The target is an iron chaperone from Bifidobacterium tsurumiense: MTENAVDAKLIEEYIAEQPEERQAILRKVHETIDAAIGQYTATMAYGMPTYRGRRNIIHFASQKHLLGIYPGSQAIVQFAEELKPYKTSKGAIQFPFDKPIPYELIGRIAKWGYGQQS

The starting binder is a 124-residue nanobody: QVQLQESGGGLEQAGDSLRLSCAASGLTVSRYLMGWFRQAPGKEREFVAYIFPRSGTTYYTNSVKGRFTISRDNAKNTVYLQMNSLKPEDTAVYYCARLTTTVIGGILVPRDYWGQGTQVTVSS

Backbone model:
Amino acid sequence: MTENAVDAKLIEEYIAEQPEERQAILRKVHETIDAAIGQYTATMAYGMPTYRGRRNIIHFASQKHLLGIYPGSQAIVQFAEELKPYKTSKGAIQFPFDKPIPYELIGRIAKWGYGQQS
Amino acid sequence: QVQLQESGGGLEQAGDSLRLSCAASGLTVSRYLMGWFRQAPGKEREFVAYIFPRSGTTYYTNSVKGRFTISRDNAKNTVYLQMNSLKPEDTAVYYCARLTTTVIGGILVPRDYWGQGTQVTVSS
């Protein structure tokens, strides 16, 4: 048994609860984060899919008009130049659904966060 | 005002069964992701079970699969955790939670709501 197999079912159920038009994007977000980080436990912190190593590494949330990515404040500082086009707050990044989602950037942020924890 | 009140904890012997209840007010349990968590002495709080609002699909941590069942009673606005085949390793304070994030002023604000907890102690 692997934690990733069980964790995938949890995250897939979250996605299936979201509006149908969002689900393809959210599956690709999950696939991107899963591919970018090694070992993690999936859980639901704050009602969000959460990828946890020794600590929480990254979360995502589907909201009405935006994808929220929560990599923590250090990740936002680390990627500040590339995040200039996007709205950010302490620990959170907002990606509007009506604009292209930068999956490659999300993957690099997740990989960086994983590397800080291991 | 959101309130979650757990009950049903106690001292049990290994192999026994126990049902925990989480009575909710200020929210409708079938509209939110609800869960049970537990915290054993000296350990971090860990997930035990979730029940999803739309589908009613349930998920369990590996150590409780086949032994524990999360359910809800919408008429009583209550979430349950049926714990069968109890083991000493199940000893913990058990917490009911509503897991949510909201948007305030264009900012995503994570906000989980937690009950006070109920102690479950399982002796060998």

Numbering is sequential along each chain and follows no antibody scheme. The site has two parts. The binder's CDR2 lies against a target helix carrying K9, L10, E13, Y14 and E17, with the target's M44 nearby. CDR3 meets target loop residues Y46, M48 and Q63 and strand residues G68 and Q94. All structures here, and all verdicts on whether binding rises, falls or holds, are computed rather than measured.

Does Y59F make the starting nanobody a weaker binder?

No, it is predicted to be much stronger. In CDR2, Y59 rests against the target's K9, L10 and E13 and hydrogen-bonds to the K9 backbone. Phenylalanine gives up that bond but keeps the packing, and the binder's F52 gains contact with target M44. The hydroxyl may cost more to bury than its bond repays. This candidate becomes the best design so far.

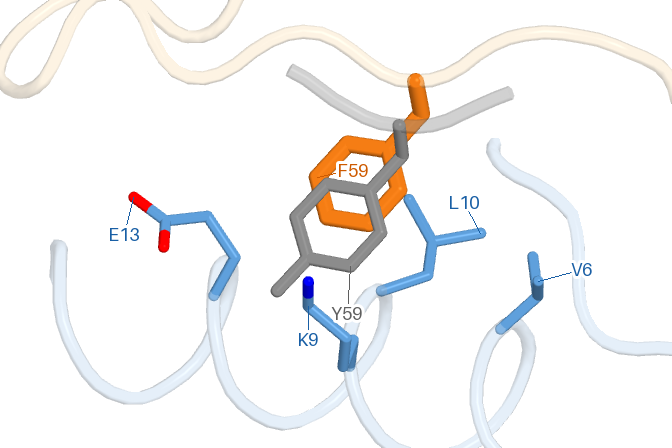
Y59F is shown with the old side chain in gray, the new one in orange, and target residues V6, K9, L10 and E13 in blue. In every panel, a dashed line is a polar contact in that particular model; a bond that most other predictions lack is treated as absent in the text.

Would you expect S55Y/I107E to loosen the binder's hold?

The modelled hold tightens. In CDR2, Y55 trades serine's side-chain hydrogen bonds to target E13 and E17 for packing against E17, while keeping its backbone bond to that residue. CDR3 position 107 only grazes target S89 and Q94, before and after. Elsewhere, the binder's T101 gains a backbone bond to target Q63, and its R54 loses a bond to the E17 backbone. A broad ring may serve better than exposed hydrogen bonds that compete with water, but either substitution could be responsible. Both are carried forward.

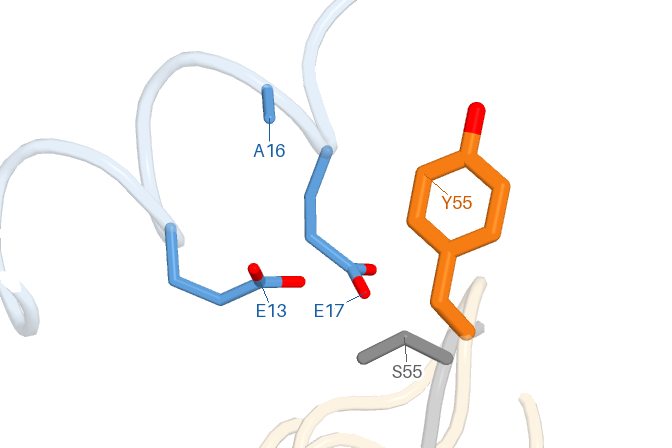
S55Y is shown beside target residues E13, A16 and E17.

Is it true, as a colleague suggests, that R54N/P110Y binds more poorly than the best design so far?

Yes, far more poorly, by prediction. N54 in CDR2 adds hydrogen bonds to target E17, and Y110 in CDR3 lies against target Y46 and Y70 as proline did. However, the binder's F52, P53 and T101 lose their respective contacts with target M44, E17 and Q63. Removing a rigid proline may unsettle the fit, though that change is not tested alone. The pair is dropped.

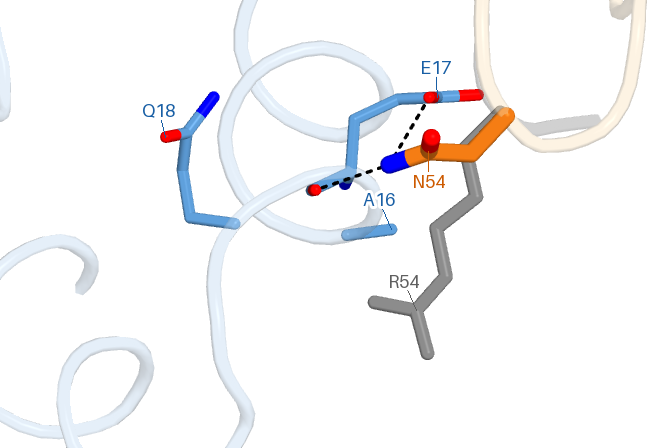
R54N is shown with target residues A16, E17 and Q18.

What happens to binding in the F52L/E107N candidate?

It is predicted to fall sharply. The ring of F52 in CDR2 spans target L10, E13, Y14, E17 and M44, whereas leucine reaches only the glutamates. The binder's Y50, P53 and T57 also lose contacts. New hydrogen bonds, from N107 to target S89 and from binder R54 to the target's Q18 backbone, apparently cannot compensate. Lost hydrophobic packing is a plausible cause, and neither substitution is kept.

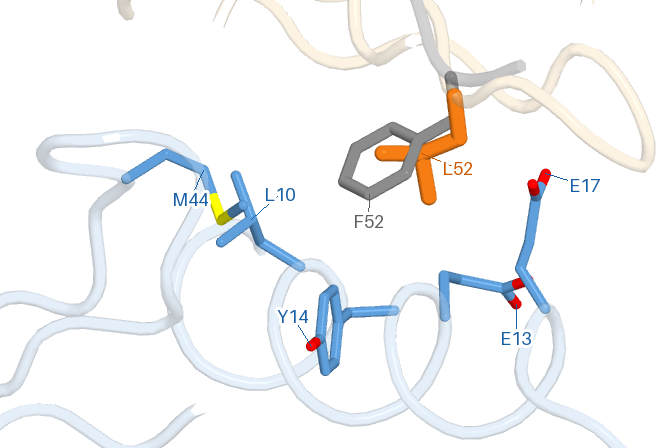
F52L is shown among target residues L10, E13, Y14, E17 and M44.

Might T101H/L108E make this a weaker binder?

Yes, a much weaker one in the model. H101 in CDR3 still touches target M48 and bonds to the Y46 backbone, but lacks threonine's backbone bond to Q63. In the same loop, L108 sits against target Q63, G68 and A92, while glutamate meets Q63 and Y70. The binder's V103 also leaves Q63, although its framework E44 gains a salt bridge with target R52. A charge probably suits leucine's niche poorly, but histidine may share the blame. Both are discarded.

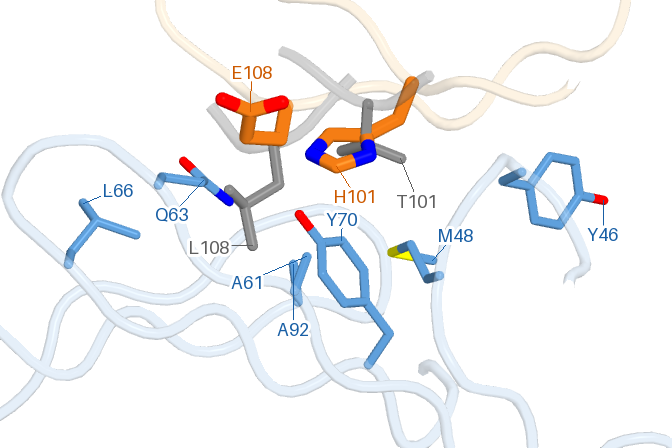
T101H/L108E is shown with target residues including Y46, M48, Q63, Y70 and A92.

Should T101R/G106S be expected to loosen the hold on the target?

Yes, the computed hold loosens greatly. Beforehand, T101 engages target Y46, M48 and Q63, and the backbone of G106, also in CDR3, bonds to target K87 and Q94. The candidate cannot be placed reliably, so its contacts are unknown. Arginine may be too bulky, or the loop may need glycine's backbone freedom. The best design so far stands.

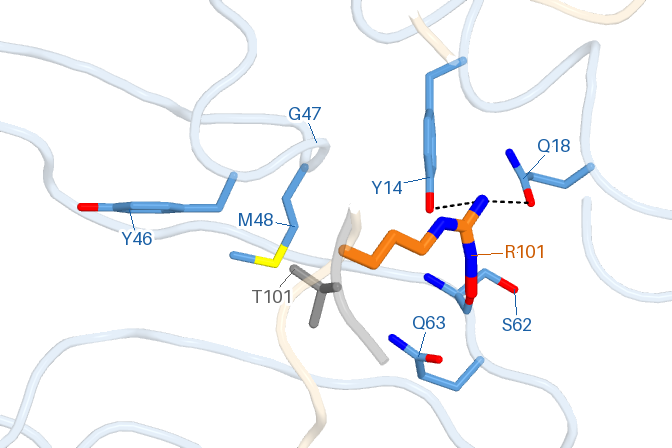
T101R is shown with target residues including Y46, G47, M48 and Q63.

A colleague thinks L99V/P110L binds more poorly than the best design so far. Do you agree?

The prediction agrees, by a wide margin. In CDR3, L99 only brushes target M44, Y46 and G47, while P110 rests on target Y46 and Y70. No trustworthy arrangement emerges for the candidate, so contacts cannot explain the loss. The original residues may help shape the loop, and both stay.

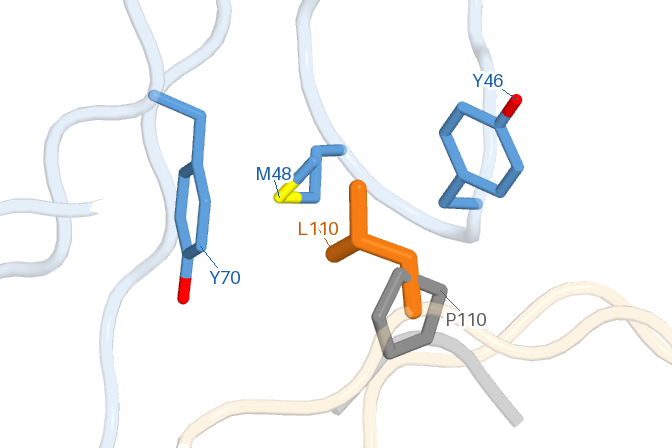
P110L is shown beside target residues Y46, M48 and Y70.

What does G56R do to binding?

Predicted binding stays about level. Glycine and arginine alike merely skim target E17 from this CDR2 position, suggesting that the new side chain points into solvent. The binder's L108 loses contact with target G68 at no evident cost. The substitution is not adopted.

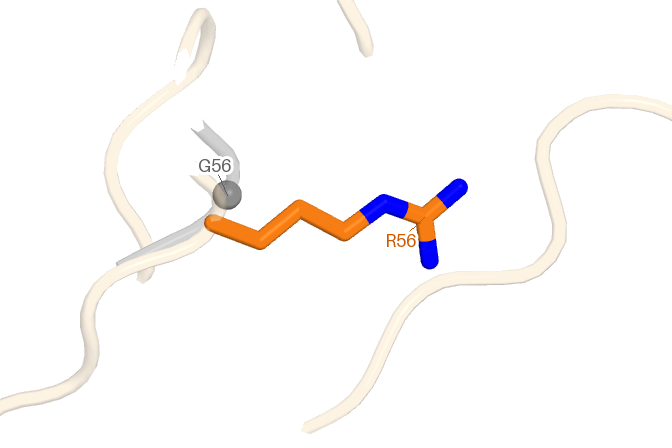
G56R is shown with no target residue near enough to draw.

Could you say whether L33Y/L99S weakens the binder?

It is predicted to weaken it severely. L33 in CDR1 leans on target M44, and L99 in CDR3 lies at the fringe of the same target loop. The candidate's placement is too uncertain to read contacts from. Tyrosine might crowd M44, or serine might remove nonpolar support beneath CDR3. Both leucines are retained.

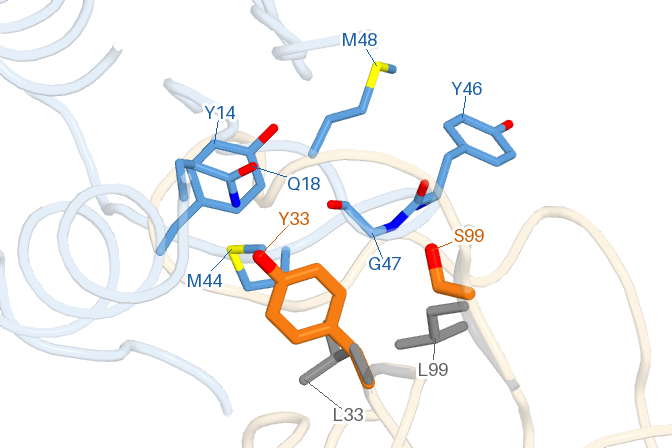
L33Y/L99S is laid onto the earlier design's pose, with target residues including M44, Y46, G47 and M48.

Would G105T loosen the binder's grip?

Yes, the modelled grip loosens. This CDR3 position hardly meets the target, passing near K87 as glycine and S89 as threonine. Its neighbors change more: the backbone of binder G106 loses its bond to target Q94 and gains one to S89, while binder T101 loses bonds to target Y46 and Q63 and packs against Y46 instead. A branched residue probably bends the loop away from its preferred shape, and glycine stays.

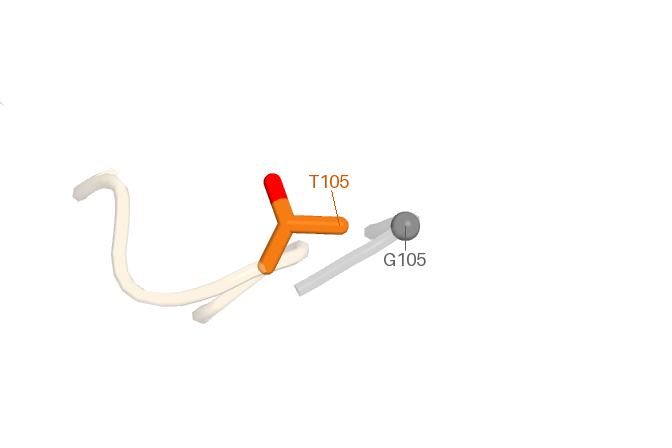
G105T is shown with the old binder laid onto the new pose and no target residue within drawing range.

Is a colleague justified in suspecting that F59L/T101K binds more poorly than the best design so far?

Yes, computed binding is far poorer. L59 touches target K9, L10 and E13 as phenylalanine did, though with a smaller side chain. K101 retains contact with target M48 and the Y46 backbone but loses the bond to Q63. The binder's F52, P53 and L108 also part from target M44, E17 and G68, respectively. Both loops seem less well seated, and the two effects cannot be separated. Neither substitution is kept.

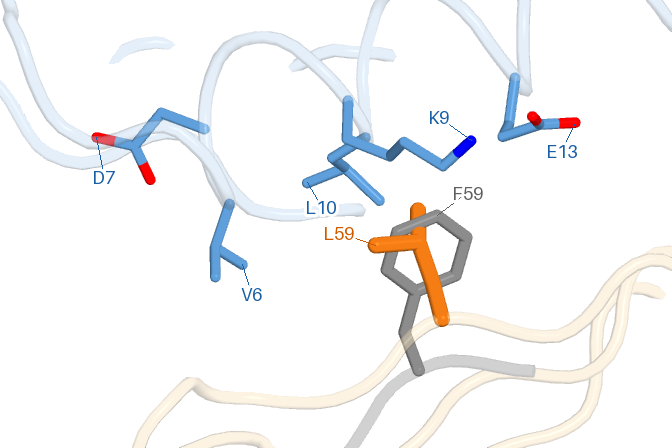
F59L is shown with target residues V6, D7, K9, L10 and E13.

How does binding respond to F52L/T102E?

It is expected to go down. Leucine again loses the ring's contacts with target L10, Y14 and M44, and the binder's P53 and T57 again lose interactions with the helix. In CDR3, T102 scarcely reaches target Q63, and glutamate finds no lasting partner. The recurring pattern points toward F52L, although it is never tested alone. The candidate is set aside.

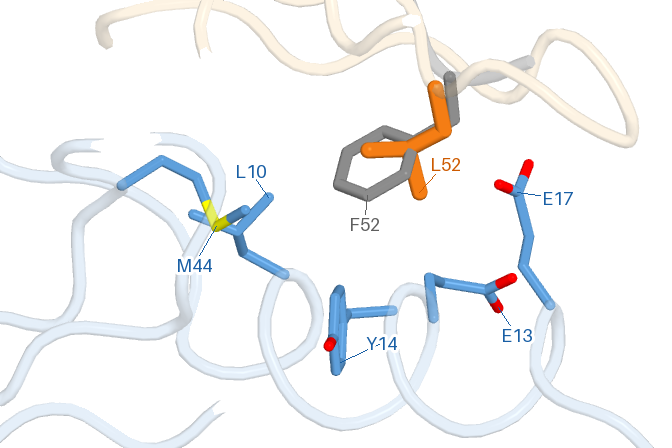
F52L is shown against target residues L10, E13, Y14, E17 and M44.

Is the nanobody a weaker binder with L33P/E107Q?

Yes, it is predicted to be far weaker. The original L33 contacts target M44, while E107 lies only lightly against target S89 and Q94. The model offers no dependable view of the new contacts. Proline, which lacks a backbone hydrogen-bond donor and could distort the base of CDR1, is the likelier cause. The pair is rejected.

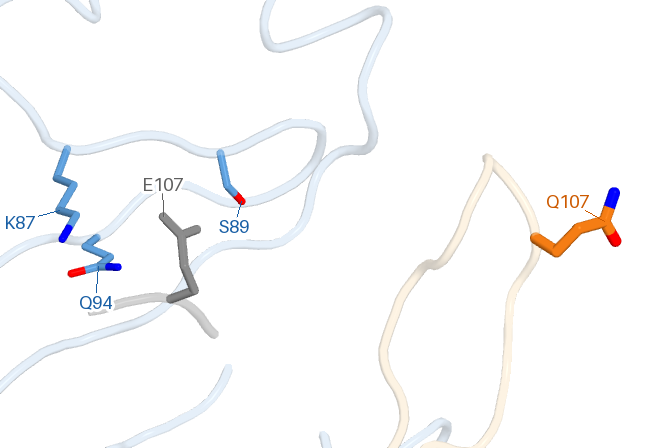
E107Q is laid onto the earlier design's pose beside target residues K87, S89 and Q94.

Would you expect a looser hold from R54K/T100A?

The predicted hold is tighter. K54 keeps arginine's packing and backbone bond with target E17, and A100 in CDR3, like threonine, only skirts target Y46 and G47. The binder's Y50 loses a hydrogen bond to target T43. These contacts do not explain the gain or show which substitution supplies it. Both join the best design so far.

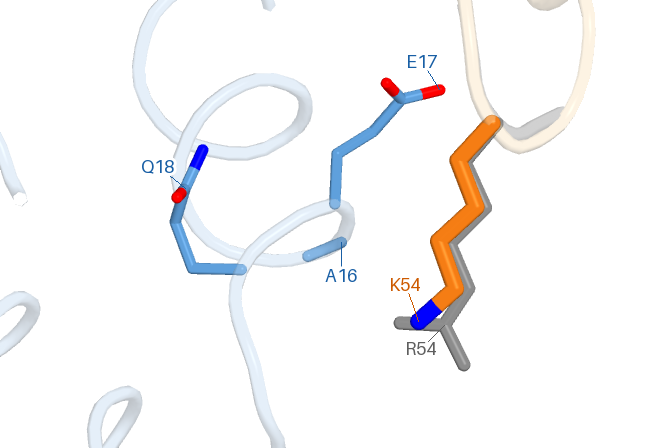
R54K is shown beside target residues A16, E17 and Q18.

Is it true, as a colleague supposes, that adding G56R to this updated design makes it bind more poorly?

No, computed binding is comparable. As before, position 56 makes only glancing contact with target E17, and arginine forms no salt bridge to it. An opposite charge nearby is apparently not enough to help. Glycine remains.

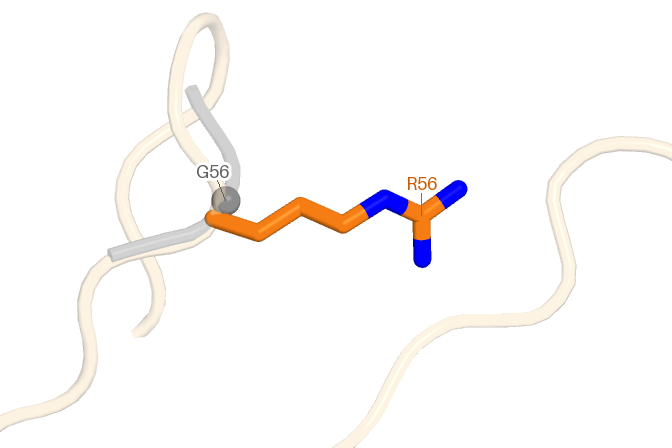
G56R is shown without target residues, none being close enough to draw.

What becomes of binding with R31T/T57S?

It is predicted to decline. Position 31 in CDR1 has no stable target contact with either side chain, and S57 in CDR2 keeps threonine's hydrogen bond and packing with target E13. The contacts leave the loss unexplained, though threonine's methyl group or arginine's charge might contribute indirectly. Neither substitution is carried forward.

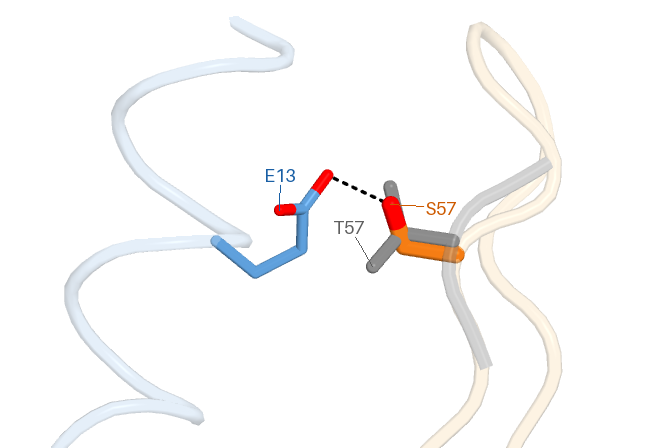
T57S is shown next to target residue E13.

The best design overall is R54K/S55Y/Y59F/T100A/I107E. It is predicted to bind far better than the start, with moderate confidence in the modelled interface.

Its sequence is: QVQLQESGGGLEQAGDSLRLSCAASGLTVSRYLMGWFRQAPGKEREFVAYIFPKYGTTFYTNSVKGRFTISRDNAKNTVYLQMNSLKPEDTAVYYCARLATTVIGGELVPRDYWGQGTQVTVSS

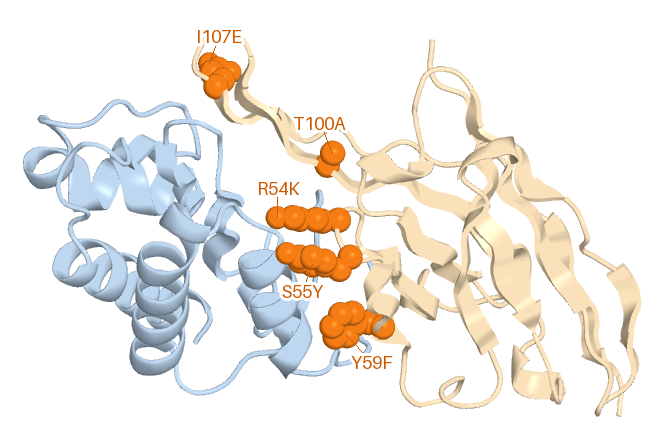
The final complex is shown with the target in pale blue, the binder in pale orange and the side chains that differ from the start as orange spheres.

Along the target helix, the predictions favor aromatic side chains in CDR2. The binder's F52 bridges the helix and target M44, F59 covers target K9, L10 and E13, and Y55 lies on target E17. Phenylalanine over tyrosine at 59 is the only gain traced to a single substitution, since Y55 arrives with E107, and K54 with A100. Around these rings, the binder's L33 and Y50 cover target M44, its P53 and K54 meet target E17, and its T57 bonds to target E13.

In CDR3, the predictions favor a compact threonine at 101 against target Y46, M48 and Q63, a nonpolar leucine at 108 against target G68 and A92, proline at 110 beside target Y46, and glycines at 105 and 106. They argue against threonine at 105 and find no benefit in arginine at 56. With less certainty, because the evidence comes from paired substitutions, they also discourage leucine at binder positions 52 or 59, large residues at 101, a charge at 108, and replacing L33, L99, G106 or P110.